Q: A tryptophan sits in a loop of regulatory protein RecX, beside a helix rich in aromatic side chains. What are the sequences of this target and its minibinder?

A: The target, from an unclassified Catenovulum and possibly a single domain, is: MNKDIPPITDYSQAKQYLFYLLSRREYSQHELQNKLDNRLCPAQISQSLLAEFADNNWQSDHRFALSLLKAKAGSGYGPKVIQQLFYQHKIKADLNSLTEEAEIDWQQVVNDCYERKFRQKPIKDFKDKQKRYRFLYSRGFDSDFIQQVFSSFS

The starting binder is: MRRRDDDDDDESSLPSAGLSPAERRAIREEIRYLLEEKGMSSAEVFLLMRRKGYLDIFAEVINE

Modelled complex:
Amino acid sequence: MNKDIPPITDYSQAKQYLFYLLSRREYSQHELQNKLDNRLCPAQISQSLLAEFADNNWQSDHRFALSLLKAKAGSGYGPKVIQQLFYQHKIKADLNSLTEEAEIDWQQVVNDCYERKFRQKPIKDFKDKQKRYRFLYSRGFDSDFIQQVFSSFS
Amino acid sequence: MRRRDDDDDDESSLPSAGLSPAERRAIREEIRYLLEEKGMSSAEVFLLMRRKGYLDIFAEVINE
């Protein structure tokens, strides 16, 4: 039980809480459901509110997905990580379509990520190259992107 | 562990906390005008008020 956070069992209070959350950033519907569950909101109220907020476009999985994509790409994360986040948020939006909408160039993202992390330091040896490869791979970039980085900066 | 997260905020940290009672009333009247007279969709007014930092006031109007 979240004893440090008062329960929200009233429709009007739950509605105000959702508006508060959305005032700070976009939320996925899945996230809002979890927030309401954590506040012990009755299921009937949660279901009604989430439908109302989606129908009014006050909440939008599309806007959330676009916002998440832009934020993560700007932080140097690649498509594989973002696709996993979409799955976790139950987002059905197509990542390729959102990438086009956001005008994201993944090769530029990985190039910038590499430059920020390693600056102008040349690759010392094969072990160092493997370390740099693993770093970029963990960021969600596949081998084609990573090899292009090495071609550009080594 | 965080005792407070971004969903346990108090009213003093809301963007509208610096508004006088008269300013808040004027914003409520503007929201009603935009919805009822100017014919903006609730989505359009929602996004506008969120950008201005007045979504708490928008919520007051909607919950009337």

All structures and outcomes here are computed predictions about the interface, not measurements.

Q: Replacements are always in the binder. Its loop residue Leu14 rests on the target's Tyr20. What does Leu14Trp do?

A: Predicted affinity rises. The tryptophan reaches target Phe19 and Ser23 as well as Tyr20, so its broad ring probably covers more of this aromatic patch. This variant becomes the parent, the best design so far, against which edits are judged.

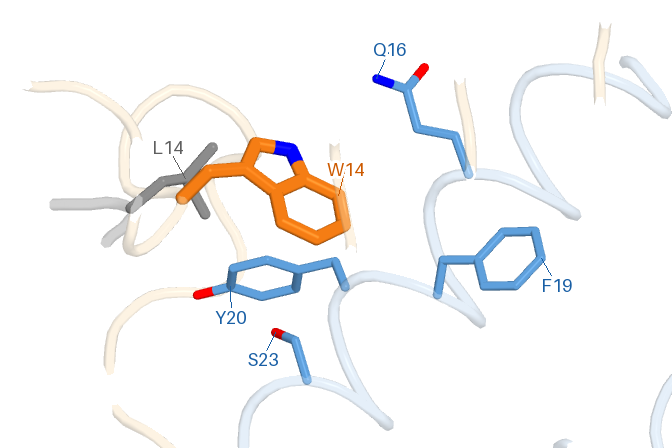
Leu14Trp near target Phe19, Tyr20 and Ser23, with the old side chain gray, the new one orange and target residues blue. Only one of the repeated predictions is pictured each time, with dashes for its possible hydrogen bonds; the text goes by what most predictions agree on, which may be fewer bonds.

Q: And Asp6Glu/Asp10Gly/Leu47Tyr/Ala59Leu? The aspartates make little contact, Leu47 lies against target Arg63, and Ala59 against Phe19.

A: It gives a predicted loss. Leu59 adds target Lys15 and Gln16, but Tyr47 has no lasting partner and binder Ser42 stops packing on target Trp58. Those losses may outweigh the added contacts.

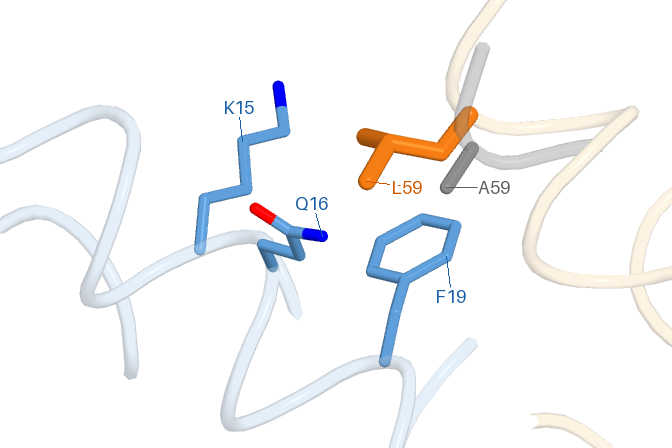
Ala59Leu with target Lys15, Gln16 and Phe19.

Q: What about Asp5Glu/Asp9Trp/Ser42Tyr/Phe46Lys? Asp5 pairs with target Arg25, Asp9 touches Tyr17, Ser42 hydrogen-bonds to Asn56 and Trp58, and Phe46 contacts Phe19, Leu22 and Trp58.

A: Predicted affinity falls sharply, and no reliable binding arrangement emerges. A charge in the hydrophobic contact at 46 and bulk at 42 are both plausible causes.

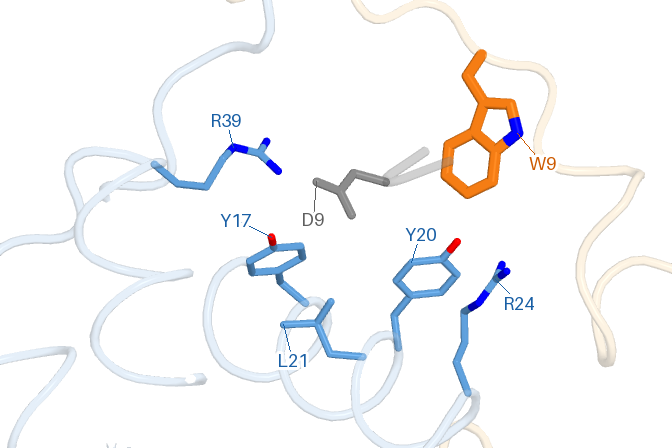
Asp9Trp with target Tyr17, Tyr20 and Arg24.

Q: Ser13 grazes the target's Tyr20 and Ala43 its Trp58 loop, Leu47 meets Arg63, and Leu55 covers Phe19, Leu22 and Ser23. How does Ser13Thr/Ala43Arg/Leu47Phe/Leu55Asn fare?

A: The predicted loss is large, with the binder's placement uncertain. Asparagine may suit the greasy surface under 55 poorly, though it is not tested alone.

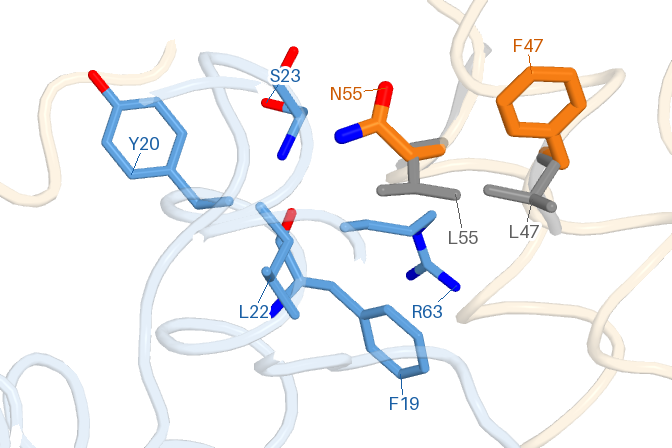
Leu55Asn and Leu47Phe with target Phe19, Leu22, Ser23 and Arg63.

Q: Consider Arg3Gln/Ser42Tyr/Arg50Thr/Ala59Gly. Arg3 has no steady partner, Ser42 bonds to target Asn56 and Trp58, and Ala59 touches Phe19. Arg50 forms a salt bridge with Glu26 and a hydrogen bond to the Leu22 backbone.

A: Predicted affinity drops steeply, leaving no dependable model of the complex. Threonine is probably too short for arginine's links, tyrosine may crowd the loop, and glycine can weaken a helix.

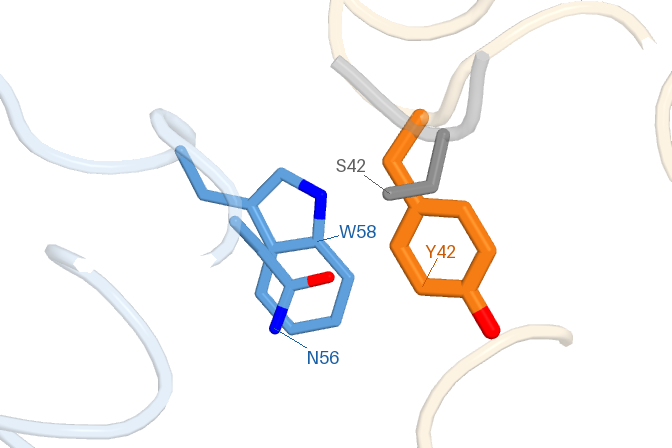
Ser42Tyr with target Asn56 and Trp58.

Q: What of Asp5Tyr/Asp9Gly/Leu55Ser/Ala59Met? The aspartates meet target Arg25 and Tyr17, while Leu55 and Ala59 share Phe19, with Leu55 also on Leu22 and Ser23.

A: This is a predicted loss. The binder shifts, and Tyr5 and Gly9 hold nothing steadily. Met59 adds target Gln16, but Ser55 keeps only Ser23, which suggests that lost hydrophobic cover contributes.

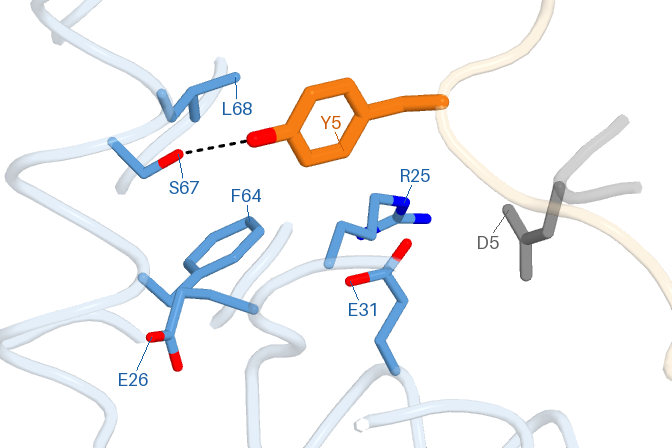
Asp5Tyr with target Arg25, Glu26 and Glu31.

Q: And Glu11Arg/Ser42Thr/Ala43His/Phe46His? Glu11 brushes target Tyr17, and the other three sit around Trp58, with Phe46 also on Phe19 and Leu22.

A: A large predicted loss follows, with no trustworthy placement. Added bulk and polarity around target Trp58 may be responsible.

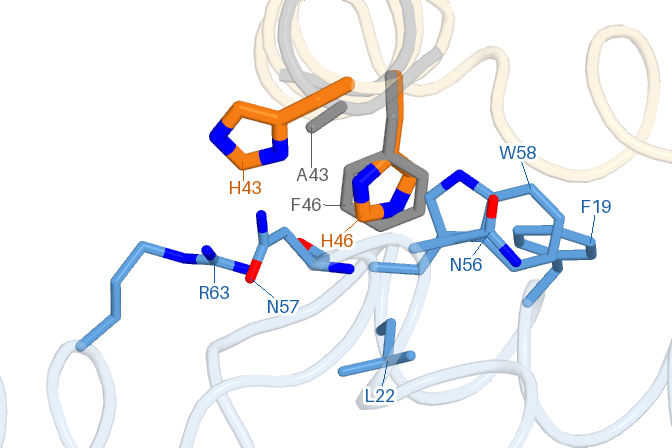
Phe46His and Ala43His with target Phe19, Leu22, Asn57 and Trp58.

Q: How about Pro15Asn/Ala43Val/Arg50Tyr/Leu55Asn? Pro15 skims the target's Ser23 and Ala43 its Trp58 loop, Arg50 holds Glu26 and the Leu22 backbone, and Leu55 covers Phe19, Leu22 and Ser23.

A: Predicted affinity falls heavily, and the docking is unresolved. Removing both the charge at 50 and the hydrophobic side chain at 55 could explain it.

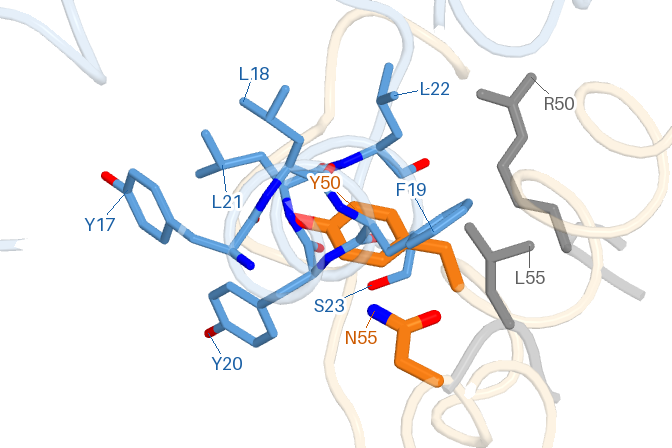
Arg50Tyr and Leu55Asn with target Phe19, Leu22 and Ser23.

Q: Arg3 has no steady target partner. What does Arg3Ile do alone?

A: Predicted affinity is about level, so the parent stays. Ile3 finds no partner either. Binder Asp5 loses its salt bridge to target Arg25, which therefore seems dispensable.

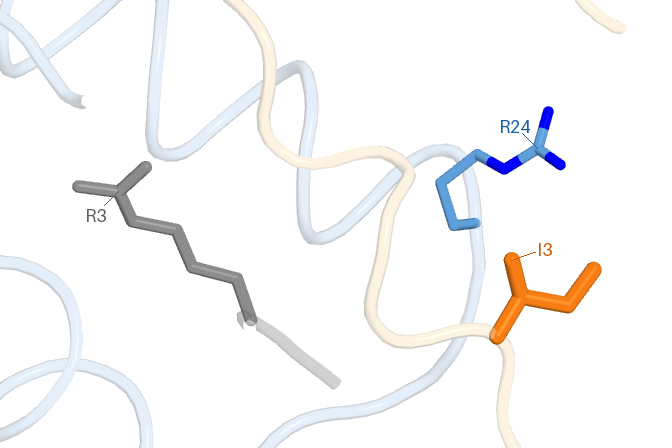
Arg3Ile with target Arg24.

Q: What about Asp10Pro/Tyr54Phe/Leu55Ile/Ile62Val? Asp10 grazes target Tyr20, Tyr54 lacks a stable contact, Leu55 covers Phe19, Leu22 and Ser23, and Ile62 touches Trp58.

A: There is a predicted gain, making this the new parent. The binder shifts: Val62 touches both target Phe19 and Trp58, while Ile55 and Phe46 let go of Leu22. Binder Asp7 pairs with target Arg24, and Asp9 makes a backbone hydrogen bond to Tyr20. The overall fit may improve, but no single replacement can be credited.

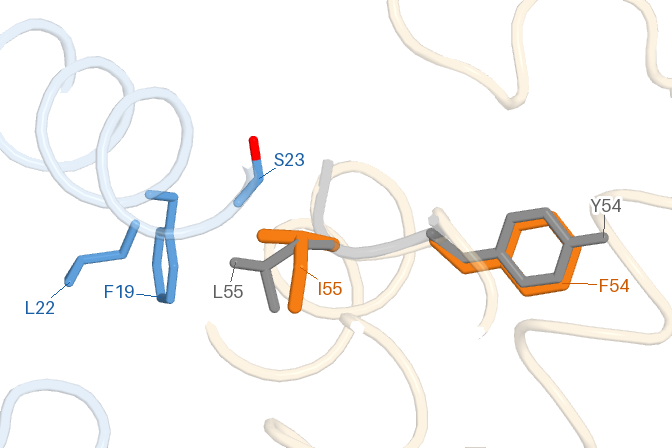
Leu55Ile and Tyr54Phe with target Phe19, Leu22 and Ser23.

Q: Arg3 now lies against target Arg25, Leu47 against Arg63, and binder Phe46 and Phe58 both contact Phe19 and Trp58. What happens with Arg3Ser/Phe46Val/Leu47Met/Phe58Leu?

A: Predicted affinity plunges, and the binder has no convincing position. Shrinking both phenylalanines probably leaves the target's rings poorly covered.

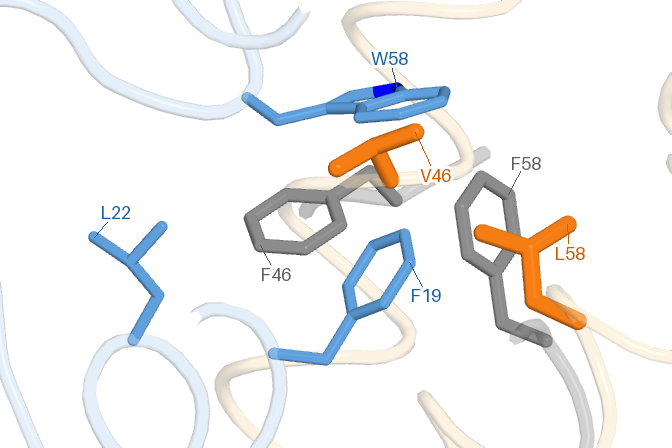
Phe46Val and Phe58Leu with target Phe19, Leu22 and Trp58.

Q: And Arg2His/Asp6Gln/Asp9Arg/Phe46Met? Arg2 and Asp6 lack steady partners, Asp9 bonds to target Tyr20, and Phe46 spans Phe19 and Trp58.

A: Little changes in predicted affinity, and the parent is kept. Arg9 only brushes target Tyr20. Met46 keeps Trp58 but not Phe19, and binder Ser42 packs on Trp58 again. Position 46 apparently need not be aromatic.

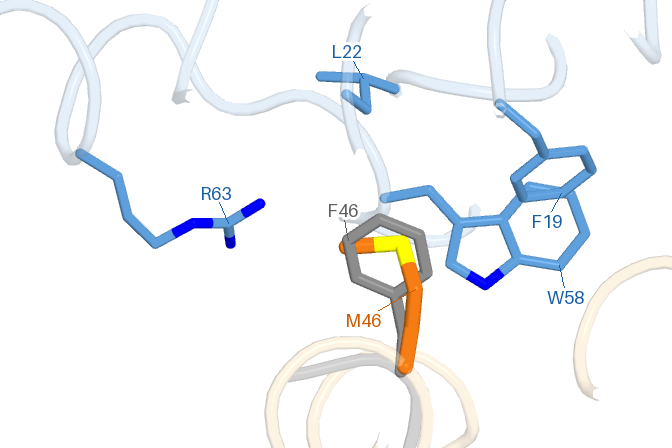
Phe46Met with target Phe19, Leu22 and Trp58.

Q: Ser42 hydrogen-bonds to target Trp58. What does Ser42Phe do?

A: It brings a large predicted loss. The new ring packs against Trp58, but the hydrogen bond is gone and binder Val62 loses its Trp58 contact. The spot seems to need a small polar side chain, consistent with the tyrosine and threonine variants.

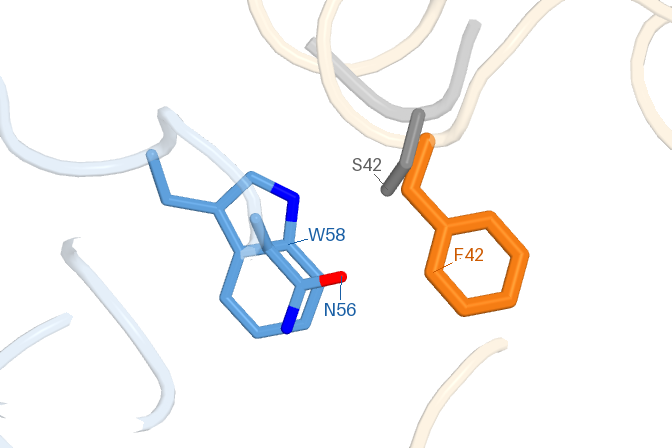
Ser42Phe with target Asn56 and Trp58.

Q: Asp6 makes no lasting contact. What about Asp6Glu?

A: Predicted affinity holds steady, as does the parent. The longer acid just grazes target Tyr20 and Arg24, probably too lightly to matter.

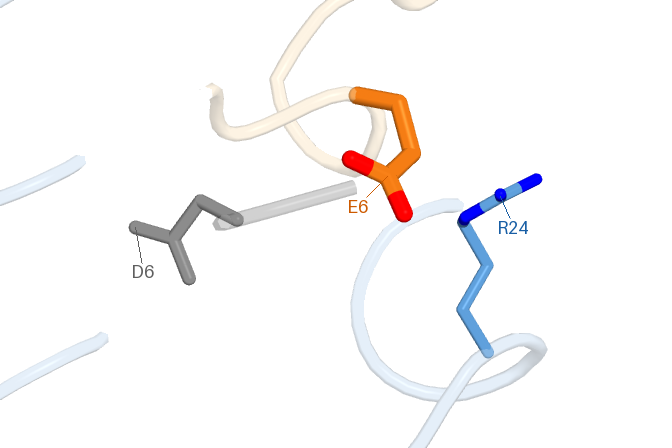
Asp6Glu with target Arg24.

Q: Take Arg3Ile/Phe46Met/Ile55Met/Asn63Ser. Arg3 sits by the like-charged target Arg25, Phe46 on Phe19 and Trp58, and Ile55 on Phe19 and Ser23, while binder Asn63 hydrogen-bonds to Lys15.

A: Predicted affinity rises, and this becomes the parent. Met55 regains target Leu22, Met46 keeps Trp58, and Ser42 packs there too. Ile3 removes a possible repulsion, while Ser63 gives up the hydrogen bond. Methionine's reach at 55 may help, though its share is not isolated.

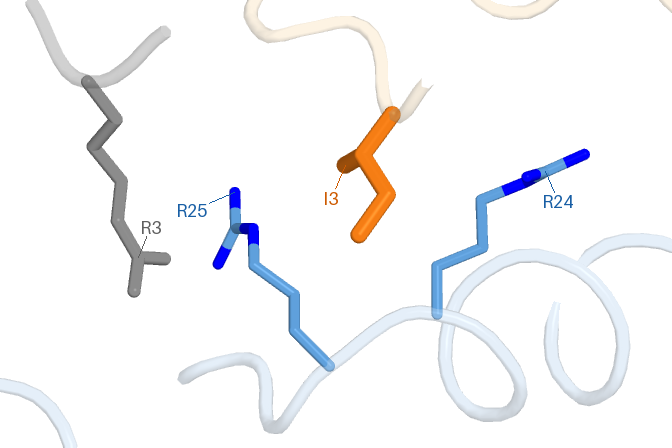
Arg3Ile with target Arg24 and Arg25.

Q: What of Arg2Glu/Arg50Gly/Phe58Val/Ala59Phe? Arg2 is unengaged, Arg50 holds target Glu26 and the Leu22 backbone, binder Phe58 contacts Phe19 and Trp58, and Ala59 touches Phe19.

A: The predicted loss is severe, and no credible complex forms. Stripping both polar links and aromatic packing is a likely cause.

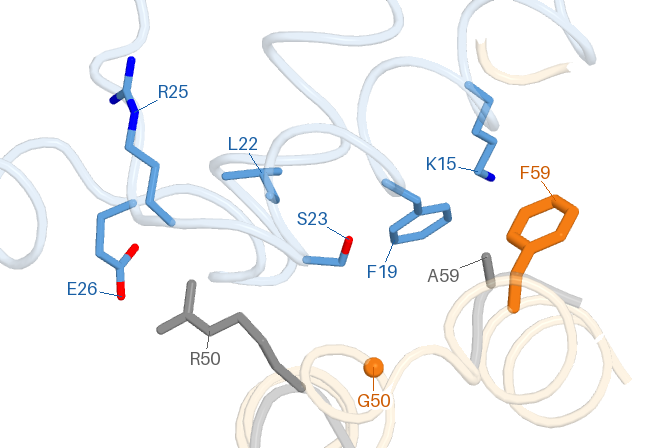
Arg50Gly and Ala59Phe with target Phe19, Leu22 and Glu26.

Q: And Arg50His alone? The arginine touches target Ser23 alongside its links to Glu26 and Leu22.

A: Predicted affinity falls a long way. The binder shifts, and histidine bonds to the Ser23 backbone instead, with no salt bridge. Arginine's length and charge both appear important, in keeping with the other variants at 50.

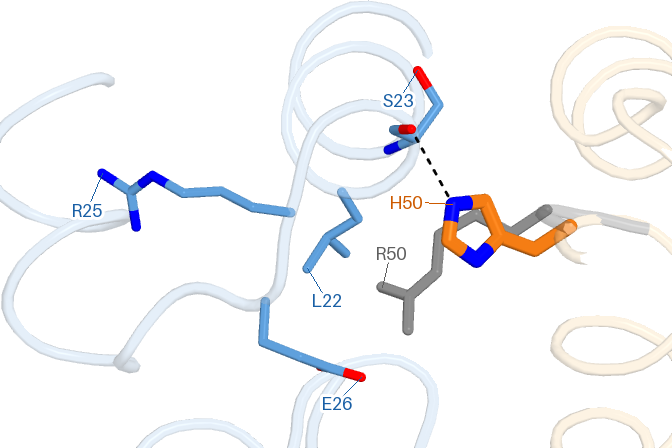
Arg50His with target Leu22, Ser23 and Glu26.

Q: Which design comes out best?

A: The one that combines Arg3Ile/Asp10Pro/Leu14Trp/Phe46Met/Tyr54Phe/Leu55Met/Ile62Val/Asn63Ser. It has a confidently modelled interface and a large predicted gain over the start: MRIRDDDDDPESSWPSAGLSPAERRAIREEIRYLLEEKGMSSAEVMLLMRRKGFMDIFAEVVSE

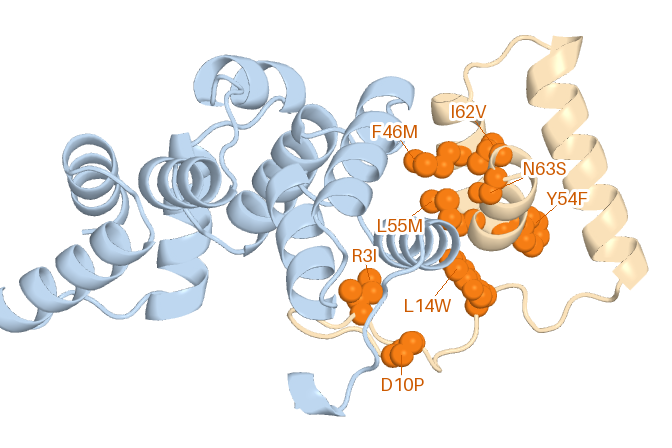
The final complex, target pale blue and binder pale orange, with side chains that differ from the start as orange spheres.

Q: What does this target want from a binder?

A: The predictions favor hydrophobic cover over the target's Phe19, Tyr20, Leu22 and Trp58. In the binder, that means tryptophan at 14, methionine or phenylalanine at 46, methionine or a similar nonpolar residue at 55, phenylalanine at 58, and compact Ala59 and Val62. They also favor two polar anchors: Ser42 bonded to target Trp58, and Arg50 reaching Glu26 and the Leu22 backbone. Loop positions 3 and 6 look tolerant.

The clearest things to avoid are bulk at 42 and losing arginine at 50. Polar residues at 46 or 55, larger ones at 43 and smaller ones at 58 also look unfavorable, though that evidence comes only from combined replacements.